Engineer: The starting design is a nanobody against a polyketide cyclase/dehydrase from Sphingomonadales.

Target: MKAETSFTINMAPIRVWSHLADFGAYAFWHPNYRFETDAMTPEQRIPLSYALYKGEYRIKAEATITASEKPDLFSWTVGIGGIAVLEETYRLESLASGTQVRHSIAFDGFFSRIIAVPFRRGLTQTLAIQDGAFVRFLKKEMHRAGGTNLNRHRRRARAARHTQKGANDG

Nanobody: EVQLQESGGGLVQAGGSLRLSCAASGSTISNKIMGWYRQAPGKQREVVAVITSSGKTYYVDSVKGRFTISRDNAKNTVYLQMNSLKPEDTAVYYCNVIFRGSSTPDEWGKGTLVTVSS

A model of the two together, with the target as the first chain:
């Protein structure tokens, strides 16, 4: 069983990918995941917790990175009790002025009939909530250097940006 | 299992500075995503700052530019430098592995109290 969402953002794929791989930042934007360590290698098992019911309950699990192909692909499986139950995937495609992001979650075909049935109704909505949170986070990161009024403050904003803070770092 | 000891809190006037320390024992924290949290009276514990194993940092907006999280892996210790303190920064401050979050009370230290007077 598979659910998929898609969105675009005016940010280069390498920058979008780097934010996805920064598991520390998930504490500030991701509604569900928190990871114990950064994702360094595909075989690394990473303890995680996942929030249910608006954060009232967190279940413990572990992730295994299945793809880390900068800047195009980032994916991991999630396991509970040593049993892989899902794979989460981000696919990034370059656009003329940004990135198209395809975000999917897939359950193992066998386990999709037994484990995933309670989650089926809300999967796409869950992905959409996560995507909305990520887009807000990315837009905030882009706006940090340029939080000034457009016309009257352009001269001051350019001077401030030469101190090398901003959405255009890369 | 990791044991965490917060220190460095105290009473300071608004505009002042404090440096908090979080000494870890029982396990190394060098490969872990670490965070500072705070809990004001009558409020939920909230994340304030995060540092990754590679040293990248993230902050809640209310402390950006004033607080700096850092780590010394040789001492198995995480720090929070707090500058330009405001009365609204008054809270008990805790460190932890970010993975655990605020919902597992058995895994938290005693914290260190920071009081900022106006």
């Amino acid at each position: 069983m598979k659910a998929e969402t898609s969105f675009t953002i005016n940010m280069a794929p390498i920058r979008v990918w780097s934010h996805l791989a920064d598991f520390g930042a998930y504490a500030f934007w991701h509604p569900n995941y928190r990871f114990e360590t950064d994702a360094m290698t595909p075989e690394q098992r990473i303890p995680l917790s996942y929030a249910l019911y608006k954060g009232e309950y967190r279940i413990k699990a572990e992730a295994t990175i299945t793809a880390s192909e900068k800047p195009d692909l980032f994916s991991w499986t999630v396991g509970i009790g040593g049993i892989a139950v899902l794979e989460e995937t981000y696919r990034l495609e370059s656009l003329a002025s940004g990135t198209q992001v395809r975000h999917s979650i897939a359950f193992d075909g066998f386990f999709s009939r037994i484990i995933a049935v309670p989650f089926r109704r809300g999967l796409t909505q869950t992905l959409a909530i996560q995507d909305g949170a990520f887009v807000r986070f990315l837009k905030k990161e882009m706006h940090r250097a340029g939080g000034t009024n457009l016309n009257r403050h352009r001269r001051r904003a350019r001077a401030a940006r030469h101190t090398q803070k901003g959405a255009n770092d890369g | 299992e990791v044991q965490l000891q917060e220190s460095g809190g105290g009473l300071v006037q608004a505009g002042g500075s404090l440096r908090l320390s979080c000494a870890a024992s029982g396990s190394t924290i060098s490969n872990k995503i670490m965070g500072w949290y705070r809990q004001a009276p009558g409020k939920q514990r909230e994340v304030v700052a995060v540092i990754t194993s590679s040293g990248k940092t993230y902050y809640v907006d209310s402390v950006k530019g004033r607080f700096t999280i850092s780590r010394d892996n040789a001492k198995n210790t995480v720090y929070l430098q707090m500058n330009s303190l405001k009365p609204e920064d008054t809270a008990v401050y805790y460190c932890n592995v970010i993975f655990r979050g605020s919902s597992t009370p058995d895994e938290w230290g005693k914290g260190t109290l920071v009081t900022v007077s106006s």

How does it sit?

Analyst: Numbering sequentially along each chain, its CDR1 lies against target E36 to D38. CDR2 covers target D22, D38 and the helical patch around G24 and F28, while CDR3 reaches target S49 and K60. These structures and all the outcomes are computed, not measured, so real binding may differ.

Engineer: Binder S53 hydrogen-bonds to target D38 through both backbone and side chain. What does S53H do to binding?

Analyst: Positive, as predicted. H53 keeps the backbone bond, binder T52 and S54 gain bonds to D38, and binder N31 gains one to target T37. Binder E107 loses its salt bridge to target K60. Histidine may seat the neighbouring residues better, and this mutant becomes the running best.

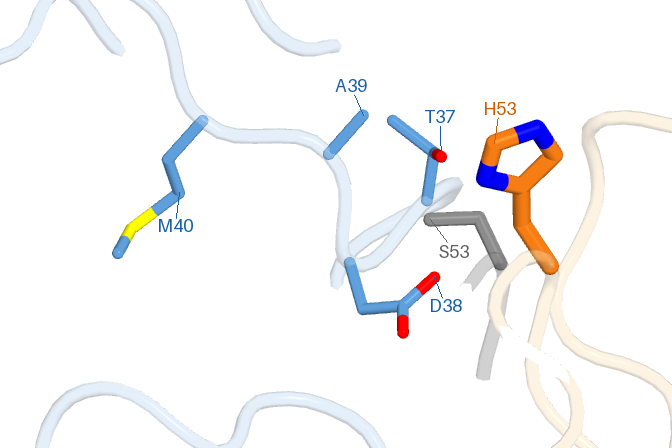
S53H beside target T37, D38 and A39, with the old side chain gray, the new one orange and target residues blue. The close-ups each come from a single predicted structure, whose polar contacts are dashed; a bond that most other predictions lack is treated as absent in the text.

Engineer: Binder T52 bonds to target D38, and binder Y59 grazes target F28. I can only fund improvements. Does T52V with Y59N qualify?

Analyst: No, predicted binding falls sharply, and no reliable pose emerges. Valine lacks the hydroxyl that suits D38, though Y59N could also be responsible.

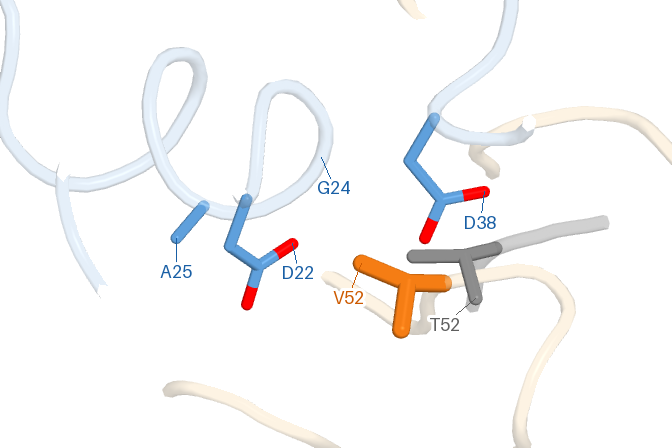
T52V with target D22, G24 and D38.

Engineer: Binder I33 rests on target F23, G24 and E36 to D38, pairing backbones with E36. Does I33Y, with Y59F at the edge of F28, loosen the hold?

Analyst: Yes, the modelled hold weakens. Y33 bonds to target T37 and D38 but loses F23 and the backbone pairing, and binder K32 loses its salt bridge to E36. F59 still only brushes F28. The larger ring at 33 may displace CDR1, but neither edit is isolated.

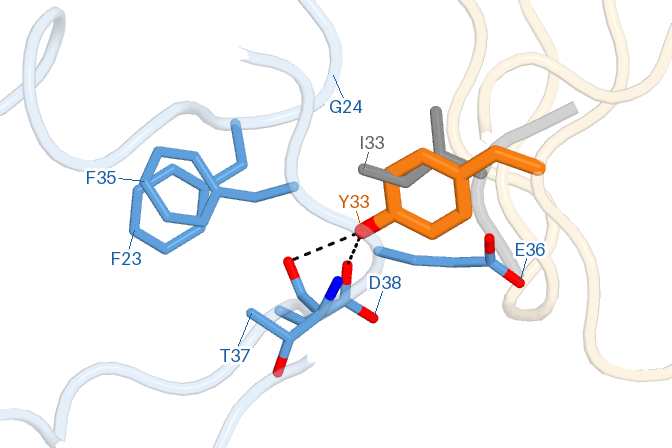
I33Y among target F23, G24, E36, T37 and D38.

Engineer: Binder K32 packs against target E36 and forms that salt bridge. What's the effect of K32N alone?

Analyst: Strongly negative in the prediction, with no dependable pose. Asparagine is shorter and uncharged, so the loss probably reflects a need for lysine's reach and charge.

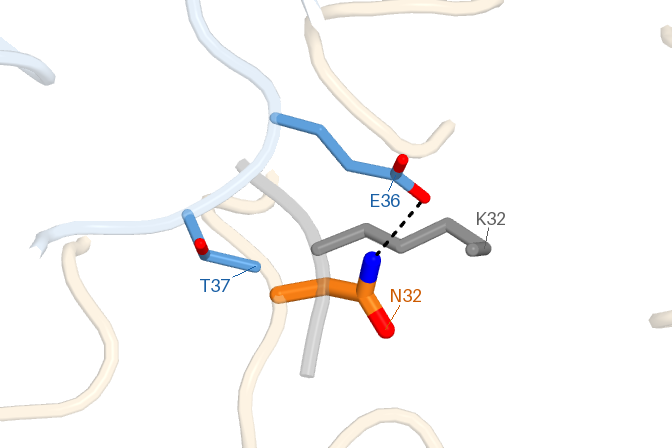
K32N near target E36 and T37.

Engineer: Binder S54 bonds to target D38, and binder Y59 skims target F28. Is S54I with Y59G worth funding?

Analyst: No, expected binding drops steeply. I54 makes no stable contact, G59 stays peripheral, and the bonds from binder N31 and T52 disappear. Isoleucine may be awkward beside D38, or glycine may loosen CDR2.

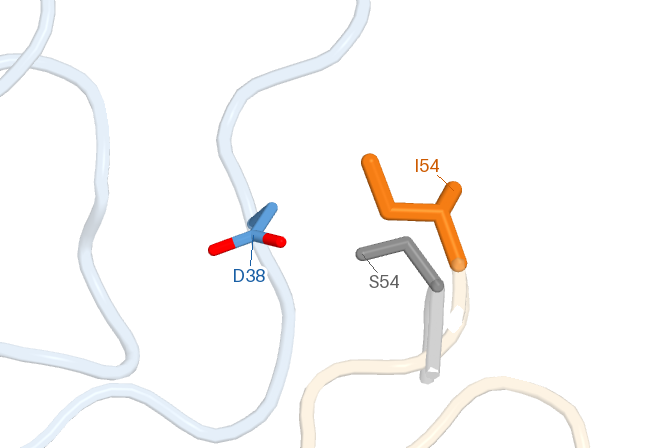
S54I near target D38.

Engineer: Binder I98 lies against target A27 and R34, while binder Y59 hardly meets F28. Do Y59R and I98L reduce the hold?

Analyst: Yes, the predicted hold is reduced. Both positions keep their contacts, and binder E107 even regains target K60, so the contacts don't explain it.

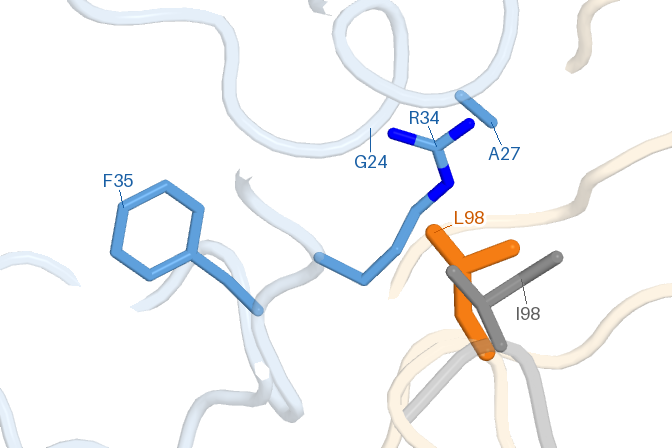
I98L beside target A27 and R34.

Engineer: Binder I33 nestles between target F23 and E36. Binder Y58 bonds to target D22 and covers G24, A25 and F28. What do I33R and Y58R do?

Analyst: The computed effect is strongly negative, leaving no trustworthy pose. A long, charged side chain may not fit the snug site at 33, though this pair can't assign blame.

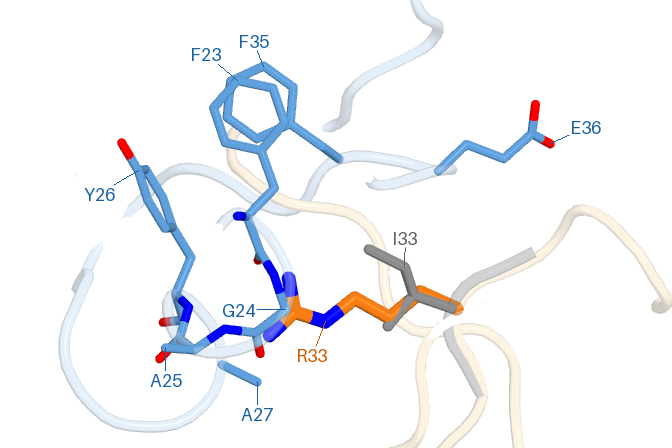
I33R laid onto the earlier design's pose, with target F23, G24 and E36.

Engineer: Back to binder S54 and its bonds to target D38. Does S54G earn a place in the budget?

Analyst: No, predicted binding is about flat. G54 only brushes D38, and binder Y58 stops packing on target D22. The serine's bonds look dispensable, so their loss alone probably doesn't explain the S54I and Y59G result.

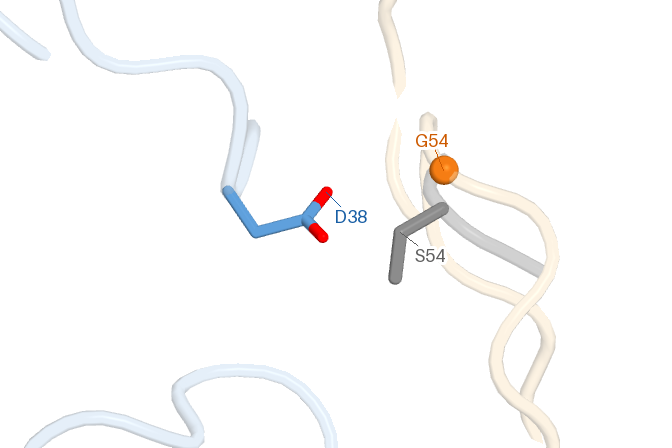
S54G near target D38.

Engineer: Binder Y58 bonds to target D22, and binder R100 just grazes the target's R58. Does Y58R with R100Y weaken the hold?

Analyst: No, the modelled hold becomes firmer. Binder R58 forms salt bridges with target D22 and E141 and packs on A25, F28 and F137, although it approaches the like-charged R144. Y100 stays marginal. Bridging two acids may help, as may removing a positive charge near target R58. Both edits join S53H in the running best.

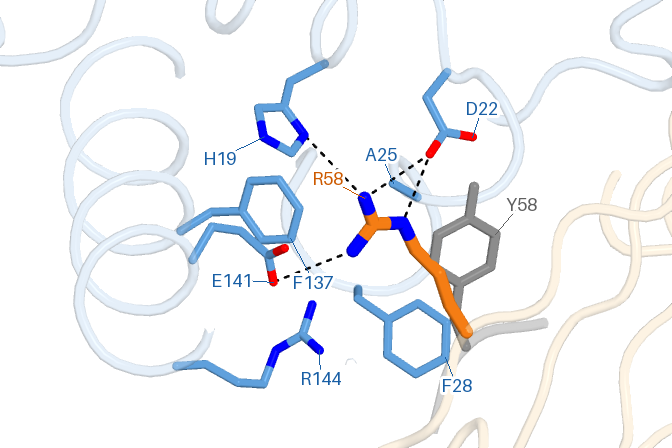
Y58R among target D22, F28, F137, E141 and R144.

Engineer: Binder K32 pairs with target E36, and binder R58 with D22 and E141. What's the effect of K32N with R58Y?

Analyst: Strongly negative, by prediction. N32 scarcely reaches E36, Y58 resumes its old contacts, and binder F99 slips off target P47, L48 and K60. Given its earlier result alone, K32N is the likelier cause.

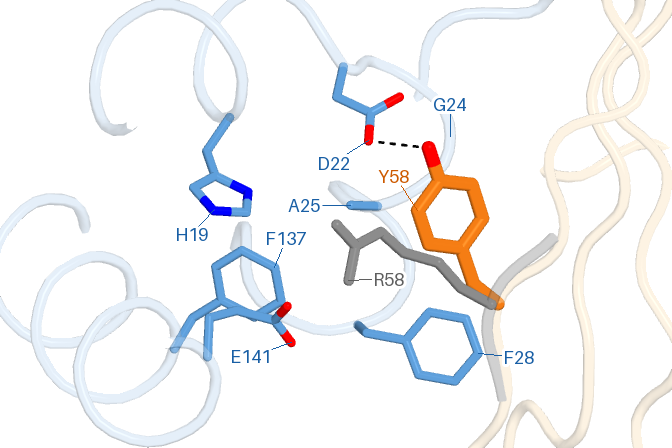
R58Y with target D22, F28 and E141.

Engineer: Binder F99 packs on target E36, P47 to S49 and K60, with a backbone bond to S49. Binder Y100 skims target R58. Do F99G and Y100H qualify as an improvement?

Analyst: They do; predicted binding goes up. G99 keeps only the backbone bond, and H100 lightly meets target E36 and K60. Binder I98 shifts from target A27 to R34, and binder S103 gains target E56. Glycine may let CDR3 settle better, though the credit can't be split. Both edits enter the running best.

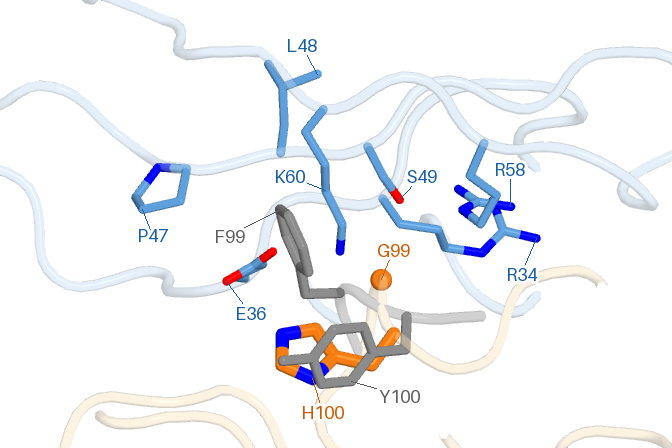
F99G and Y100H near target R34, E36, S49 and K60.

Engineer: Binder H53 bonds to target D38 and rests on A39, and binder G99 bonds to target S49. Do H53S and G99Y cost any grip?

Analyst: Yes, the expected hold is much weaker. S53 barely reaches D38, and binder N31 and S54 lose their bonds. Y99 packs much as phenylalanine did, but without the S49 bond. Losing these bonds plausibly outweighs the extra packing.

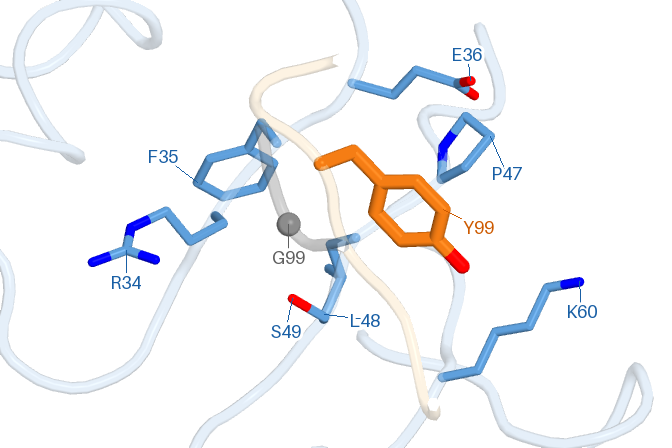
G99Y beside target E36, P47, S49 and K60.

Engineer: Binder R58 bridges target D22 and E141, while binder S103 bonds to the backbone of target E56. R58Y with S103N?

Analyst: Neutral, as modelled. N103 keeps the E56 contacts, Y58 bonds to D22, and binder K56 regains a salt bridge to D22, perhaps compensating. Arginine at 58 seems not to be essential.

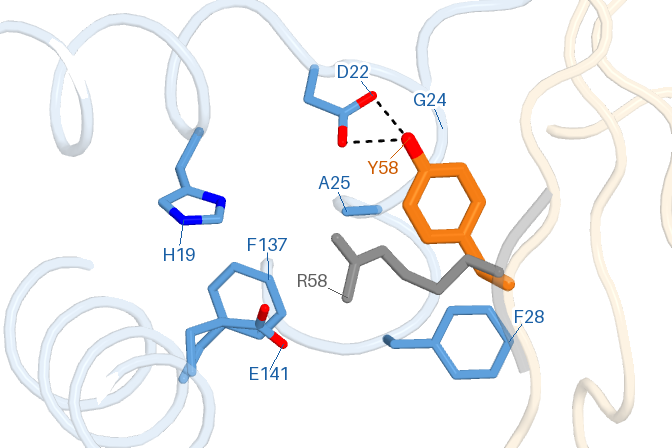
R58Y near target D22, A25, F28 and E141.

Engineer: Binder V50 sits on target G24 and F28, and binder Y59 brushes F28 and R144. Does V50M with Y59F merit the budget?

Analyst: No, computed binding falls a long way. M50 touches the same residues and F59 stays peripheral, but binder I33 loses target F23 and binder S54 its bond to D38. Methionine may crowd the helix, although Y59F could contribute.

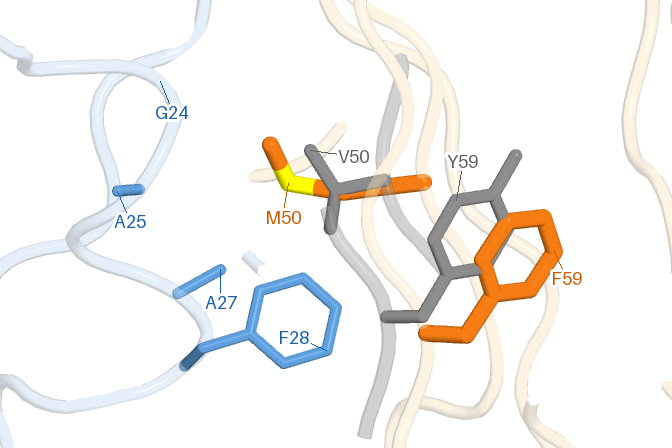
V50M and Y59F with target G24 and F28.

Engineer: Binder H100 only lightly touches target E36 and K60. Does H100E reduce the hold?

Analyst: Yes, the predicted hold drops greatly. E100 makes the same faint contacts, so these don't explain it. Repulsion from E36 is possible, despite the nearby K60.

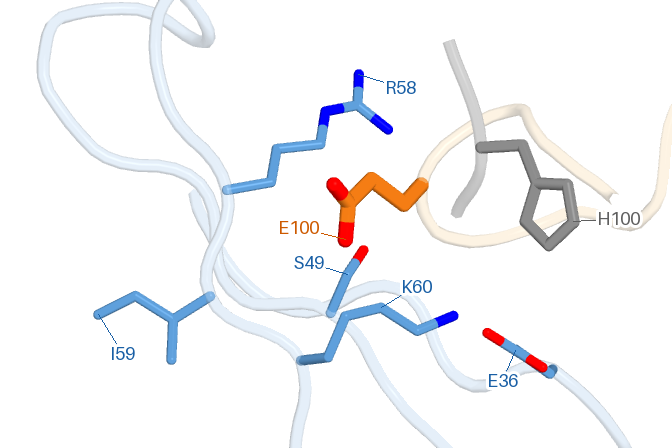
H100E near target E36 and K60.

Engineer: Which design is best overall?

Analyst: The one carrying S53H, Y58R, F99G and R100H, predicted to bind far better than the start.

Final design: EVQLQESGGGLVQAGGSLRLSCAASGSTISNKIMGWYRQAPGKQREVVAVITHSGKTRYVDSVKGRFTISRDNAKNTVYLQMNSLKPEDTAVYYCNVIGHGSSTPDEWGKGTLVTVSS

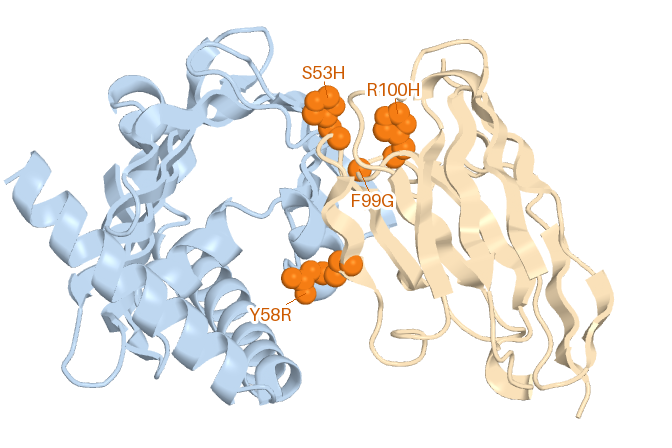
The final complex, target pale blue and binder pale orange, with side chains that differ from the start as orange spheres.

Engineer: So what does this target want from a binder?

Analyst: The predictions favor meeting its acidic E36 to D38 stretch with lysine at binder 32, backbone pairing from isoleucine at 33, and histidine at 53. Threonine at 52 supplies a hydroxyl for D38, while 54 can be serine or glycine.

Over the target's G24 and F28, they favor compact hydrophobic residues such as binder V50, with arginine or tyrosine at 58 reaching target D22. In CDR3 they favor glycine at 99, paired with histidine at 100, preserving the backbone bond to target S49.

The clearest things to avoid are asparagine at 32 and glutamate at 100. Larger residues at 33 or 50 and any replacement of Y59 also accompany predicted losses, though only in combination with other edits.